# A nanobody against ribosomal protein uS15

## The starting interface

The target is the bacterial small ribosomal subunit protein uS15: MATKSTKQKTIKKFQRNEKDTGSTAVQVAVLTEKINMLTKHLNEHKKDNDSRMGLLKMISQRRSLLSYMERKENEQYKKLIASLGLRK

The starting nanobody is: QVQLQESGGGLVQAGGSLRLSCTTSGFTFRILGMSWFRQAPGEEREFVGAIVWNGGETDYADSVKGRFTISRDNAKNTFYLQMNSLKTEDTAVYYCARHDLGPSGSLRTVWGQGTQVTVSS

The predicted pose of the binder on its target:
Amino acid sequence: MATKSTKQKTIKKFQRNEKDTGSTAVQVAVLTEKINMLTKHLNEHKKDNDSRMGLLKMISQRRSLLSYMERKENEQYKKLIASLGLRK
Amino acid sequence: QVQLQESGGGLVQAGGSLRLSCTTSGFTFRILGMSWFRQAPGEEREFVGAIVWNGGETDYADSVKGRFTISRDNAKNTFYLQMNSLKTEDTAVYYCARHDLGPSGSLRTVWGQGTQVTVSS
């Protein structure tokens, strides 16, 4: 799980200004941290079905946001996927 | 190697029904689940619904709840999207995606090529 402190560091890294806690880039970055942590959790707890649906929801949310960014904010999209190590 | 094949798209009148199929190969024991997305011309790819491999729990976008149902047939390695009460707004290319957890805990998503659904008024 992403910690509160880790989430705040992510928000500051990708925010467009100090009030930007909900921008698409911030949401993608926060989701990526949560996805990574939950994926590690599921490697150890393979029968945790509630966490499996949660992971699928986050992957789906991130994909939709990335699709939006690729179309509407392409420069920011390219920087974001490079920074997070994501494939298109 | 994971491969996906969508089928079942076509032209249907508003209010009608279609069932899309997504057949997968290269089954692994680490499959997380399957999802459906759609994309209309000039728009972003939009989540439609997902099904968890274990237990079969499903989730849907609000725009399709109550009209669309995801199911699976493990004997045929096939996932379905039953679309009822179709609206012209449902017109799109529909994609299935398979999500696997890799051996080191990495996430892998494979996309199908898409199948066109056109809903006429």

All structures and binding changes here are computed, not measured. Residues are numbered sequentially along each chain, not by an antibody scheme.

The nanobody lies against a mostly helical surface. Its CDR residues L32, V52, H99 and L107 cover target R52, M53, L55, L56 and I59. Its framework extends the interface, with F37, E44, F47 and W111 resting along the target from S60 to Y68. Each design is compared with the incumbent, the best so far.

## The CDR loops

With F29→S + G105→D, the binder is predicted to bind about as tightly as the starting design. Position 29 has no steady target contact either way. G105 only grazes target T39 and N43, whereas D105 leans on K40 and hydrogen-bonds to N43. The new contacts bring no evident benefit, and neither swap is kept.

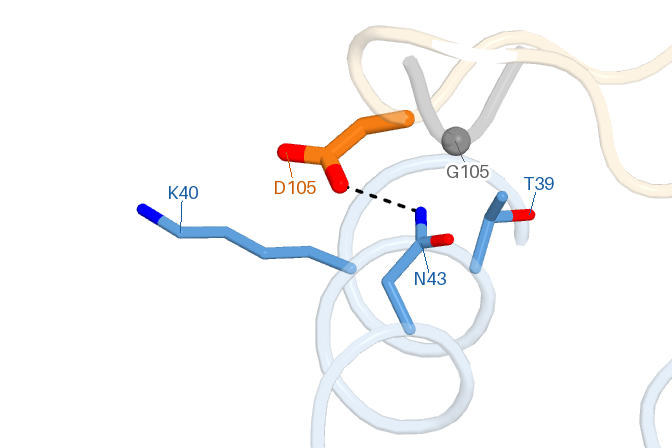
G105→D beside target T39, K40 and N43, with the old residue gray, the new one orange and the target's residues blue. Only one of the repeated predictions is pictured each time, with dashes for its possible hydrogen bonds; a bond that most other predictions lack is treated as absent in the text.

The modelled affinity with I51→V + G102→A roughly equals the incumbent's. Either side chain at 51 merely brushes target L56, and A102 loses the glycine's faint contact with target N43. Little seems to be at stake, and the incumbent stays.

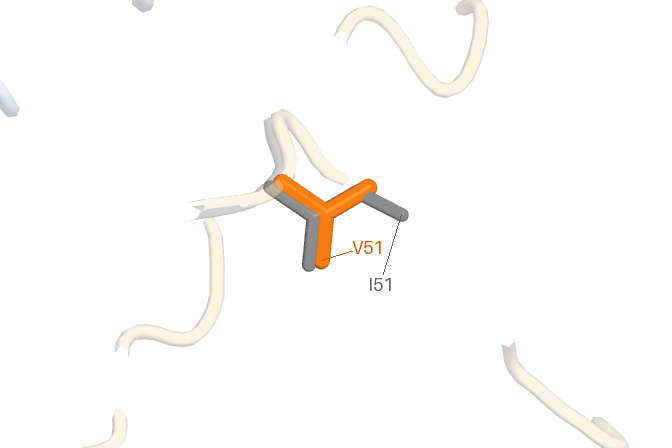
I51→V, with no target residue close enough to draw.

With L32→I + S104→G, binding is expected to increase. I32 meets target R52, L55 and L56 as the leucine does, and position 104 remains peripheral. Elsewhere, binder N54 gains a backbone hydrogen bond to target N49, while binder H99 and L101 reach target I59 and T39, respectively. The loops may settle differently, though neither swap can be credited alone. Both carry forward.

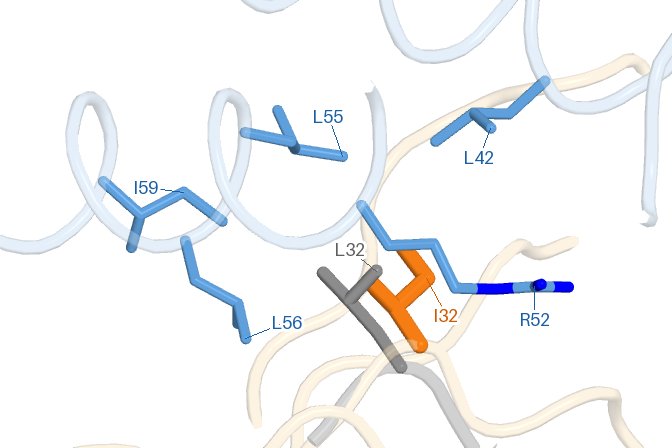
L32→I among target L42, R52, L55, L56 and I59.

If you make E57→A + G105→S, predicted binding stays put. A57 removes a negative charge near target D50 but gives up most of the contact with target M53, effects that may cancel. S105 keeps the backbone hydrogen bond to target T39 and adds packing against T39 and K40. The pair is set aside.

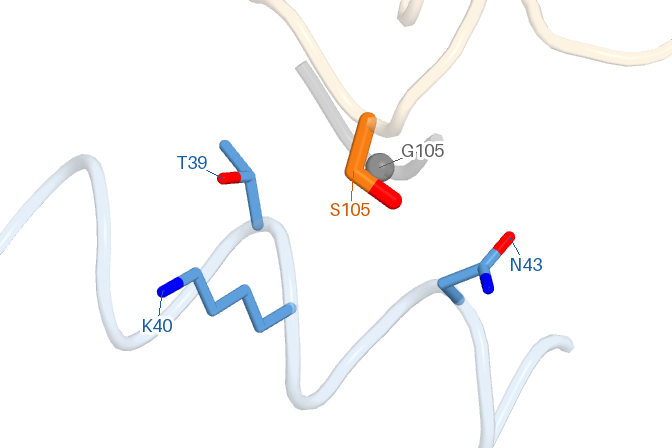
G105→S near target T39, K40 and N43.

With V52→M + G55→S, the binder is predicted to bind less tightly. In the incumbent, V52 nestles against target R52 and M53, and G55 skims target N49. The variant cannot be placed confidently, so crowding by methionine or lost glycine flexibility are only guesses. Neither swap is kept.

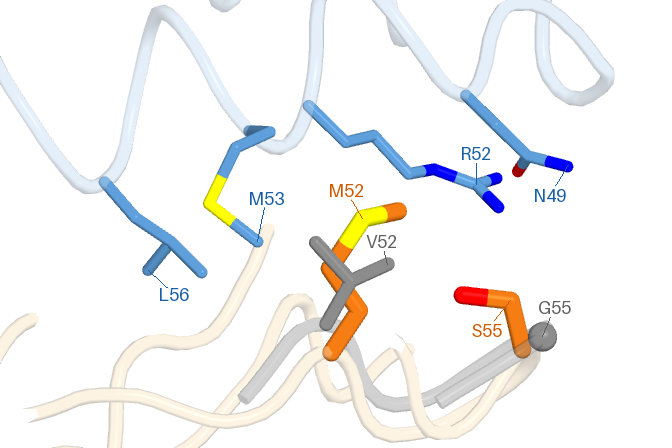
V52→M + G55→S with target N49, R52, M53 and L56.

The computed affinity with G105→A + S106→Y about matches that of the incumbent, which stays. A105 retains the backbone bond to target T39 and rests against T39 and N43. Y106 finds no steady partner, and binder L107 loses contact with target I35.

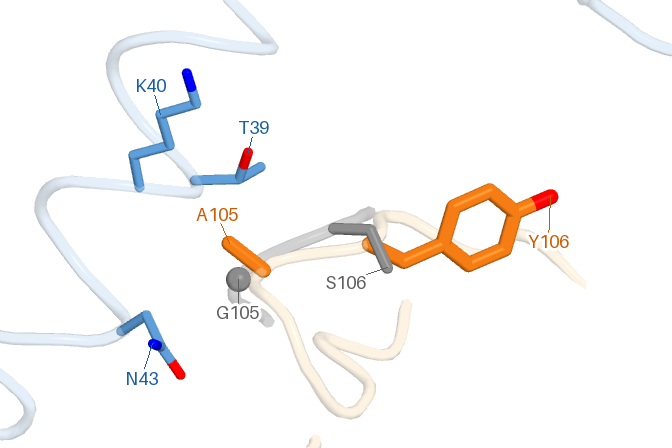
G105→A + S106→Y beside target T39, K40 and N43.

With V52→I + D59→R, binding is expected to fall sharply. The incumbent's V52 contacts target R52 and M53, and its D59 lies against target M53 and K57. Arginine could repel that lysine, and isoleucine could crowd its neighbors, but no reliable pose emerges to distinguish these ideas. Both swaps are dropped.

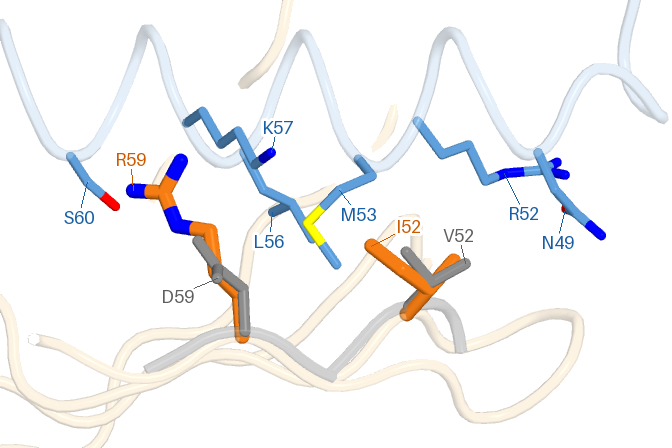
V52→I + D59→R laid onto the incumbent's pose, near target R52, M53, L56 and K57.

## The central patch and its flanks

If you make F29→S + S35→D, predicted binding goes up substantially. Position 29 still has no steady contact, but D35 forms a salt bridge with target R63 where serine has no partner. Since F29→S also appears in an earlier neutral pair, this charge pairing is the likelier cause, though it is not tested alone. Binder I32 gains a backbone hydrogen bond to target R52, and binder Q39 and E44 bond to target S67, while some packing is lost elsewhere. This design becomes the incumbent.

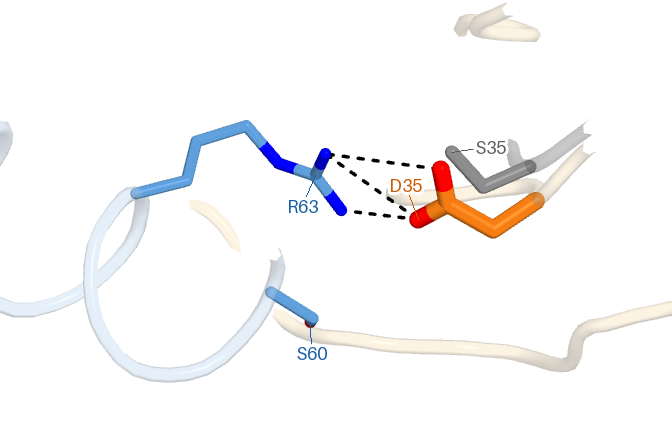
S35→D with target S60 and R63.

With L101→A + G105→R, the binder is predicted to bind far less tightly. L101 lies across target T39, L42 and N43, a surface that alanine hardly reaches. R105 gains a salt bridge to target E33, but the recently gained hydrogen bonds to target R52 and S67 vanish. Lost leucine packing, a shift forced by arginine, or both may be responsible. The incumbent stays.

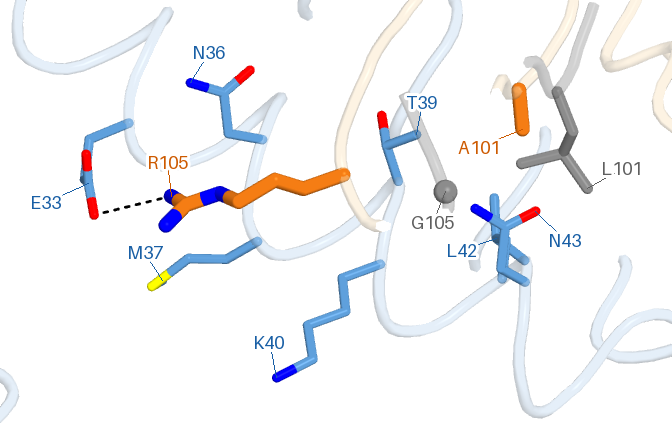
L101→A + G105→R with target E33, N36, T39, K40, L42 and N43.

The modelled affinity with I51→M + L107→V trails the incumbent's by a wide margin. Position 51 still only brushes target L56. V107 keeps the leucine's contact with target I59 and adds T39, yet binder D35 loses its salt bridge to target R63. That suggests a shift in how the nanobody sits, and the pair is dropped.

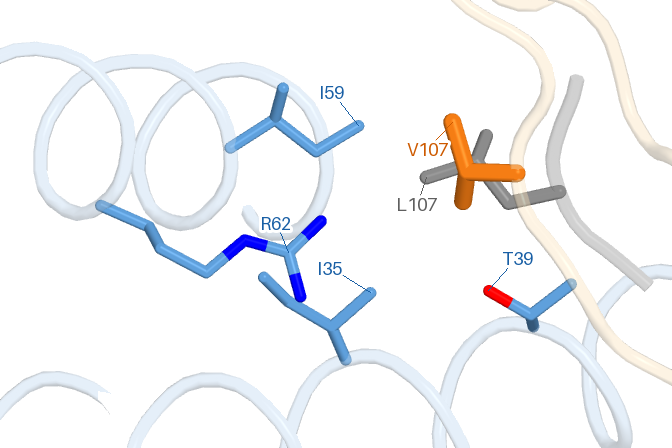
L107→V among target I35, T39, I59 and R62.

With D59→E + L107→Y, binding is expected to decrease greatly. The local contacts do not explain it: E59 preserves a salt bridge to target K57, while Y107 keeps target I59, adds I35 and hydrogen-bonds to R62. Elsewhere, binder L101 leaves target T39, and binder E44 and R45 lose bonds to target Y68 and E70. The larger side chains may displace the binder, and neither is kept.

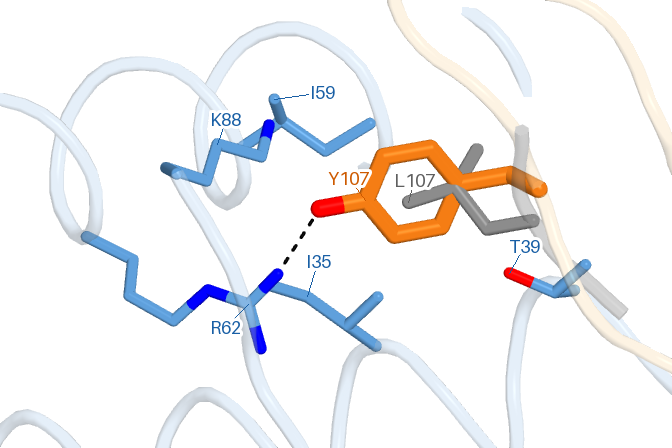
L107→Y among target I35, T39, I59, R62 and K88.

## CDR1 and the neighboring loops

If you make R30→Q + I32→D, predicted binding goes down steeply. The incumbent's R30 hydrogen-bonds to target N43, despite the like charge of K46 nearby, and its I32 lies against target R52 and L55. Putting aspartate on that partly nonpolar patch is plausibly costly, but the variant has no dependable pose to confirm it. The incumbent stays.

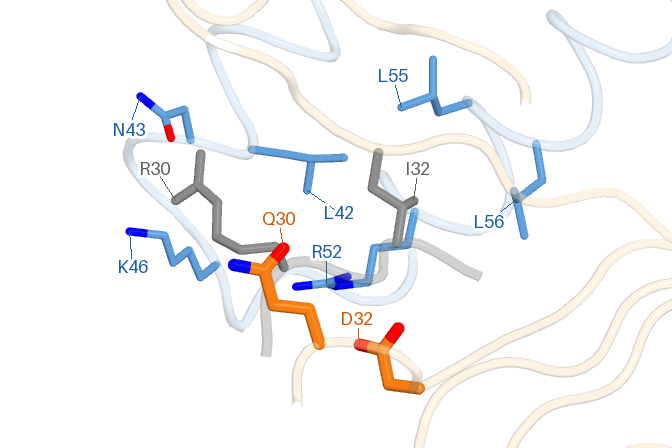
R30→Q + I32→D laid onto the incumbent's pose, near target N43, K46, R52 and L55.

With G33→A + D35→N, the binder is predicted to bind much less tightly. Asparagine lacks the charge that pairs D35 with target R63, and alanine adds bulk where G33 grazes target L56. Either could matter, and the variant's placement is uncertain. Both swaps are discarded.

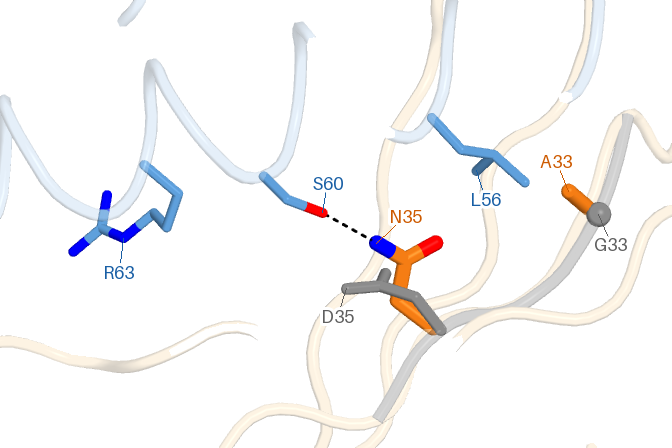
G33→A + D35→N with target L56, S60 and R63.

The computed affinity with I32→L + D35→S, which restores two starting residues, falls far below the incumbent's. L32 still contacts target R52 and L55 but lacks the backbone bond to R52, and S35 cannot make the salt bridge to target R63. Binder E44 also loses hydrogen bonds to target S67 and Y68. This supports keeping I32 and D35 without separating their contributions.

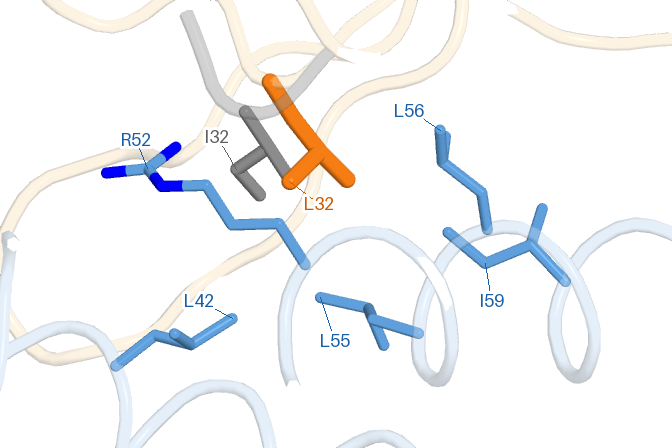
I32→L among target L42, R52, L55, L56 and I59.

With I31→F + H99→N, binding is expected to drop markedly. Binder positions 31 and 32 both lose their backbone hydrogen bonds to target R52. N99 keeps the histidine's contact with target L56 but trades I59 for a hydrogen bond to R63, which apparently does not compensate. The incumbent stays.

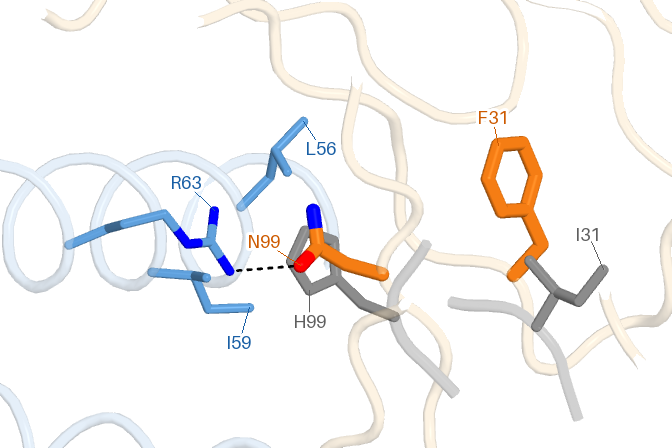
I31→F + H99→N with target L56, I59 and R63.

If you make N54→D + G105→A, predicted binding stays about level. D54 keeps the backbone bond to target N49 but loses the bond to the backbone of target K46, while A105 adds packing against target K40 and N43. Small gains and losses may balance, and neither swap is kept.

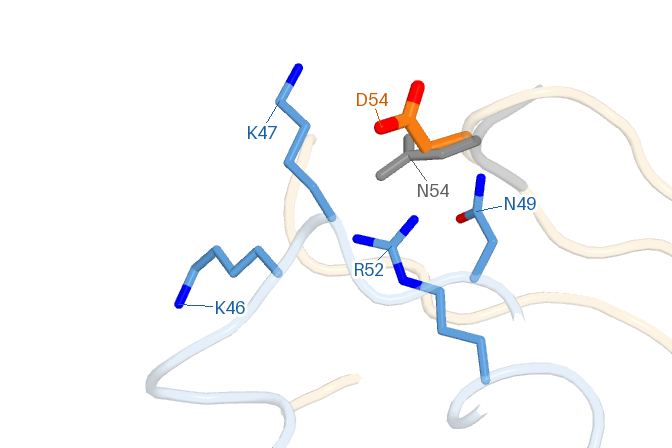
N54→D beside target K46, K47, N49 and R52.

## The whole interface

The best design carries F29→S + L32→I + S35→D + S104→G. It is predicted to bind far better than the start, with moderate confidence in the modelled interface.

Its sequence is: QVQLQESGGGLVQAGGSLRLSCTTSGFTSRIIGMDWFRQAPGEEREFVGAIVWNGGETDYADSVKGRFTISRDNAKNTFYLQMNSLKTEDTAVYYCARHDLGPGGSLRTVWGQGTQVTVSS

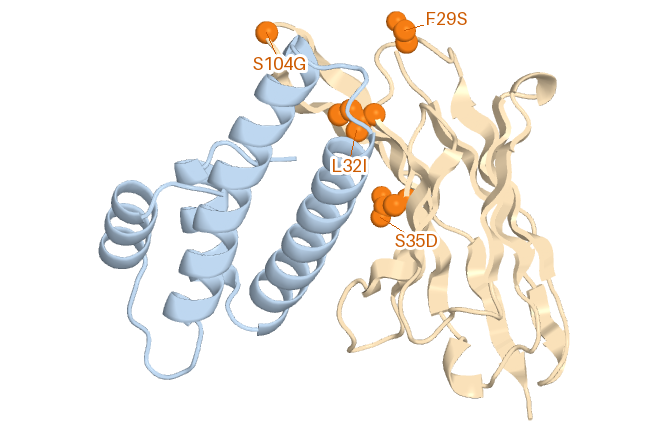
The final complex, with the target pale blue, the binder pale orange and side chains that differ from the start as orange spheres.

The predictions favor an acidic residue at binder position 35, facing target R63, beside a largely nonpolar core. That core sets binder I32 and V52 against target R52, M53 and L55, binder H99 and L107 against target L56 and I59, and binder L101 against target T39, L42 and N43. The best model also pairs binder D59 with target K57, and binder E44 and R45 with target R71 and E70, although framework swaps are untested.

Binder position 105 tolerates alanine, serine or aspartate without evident gain. Because swaps come in pairs, the warnings are provisional: the predictions favor avoiding a neutral residue at 35, an acid at 32, a base at 59, extra bulk at 52, a shortened side chain at 101, and anything smaller or much larger than leucine at 107.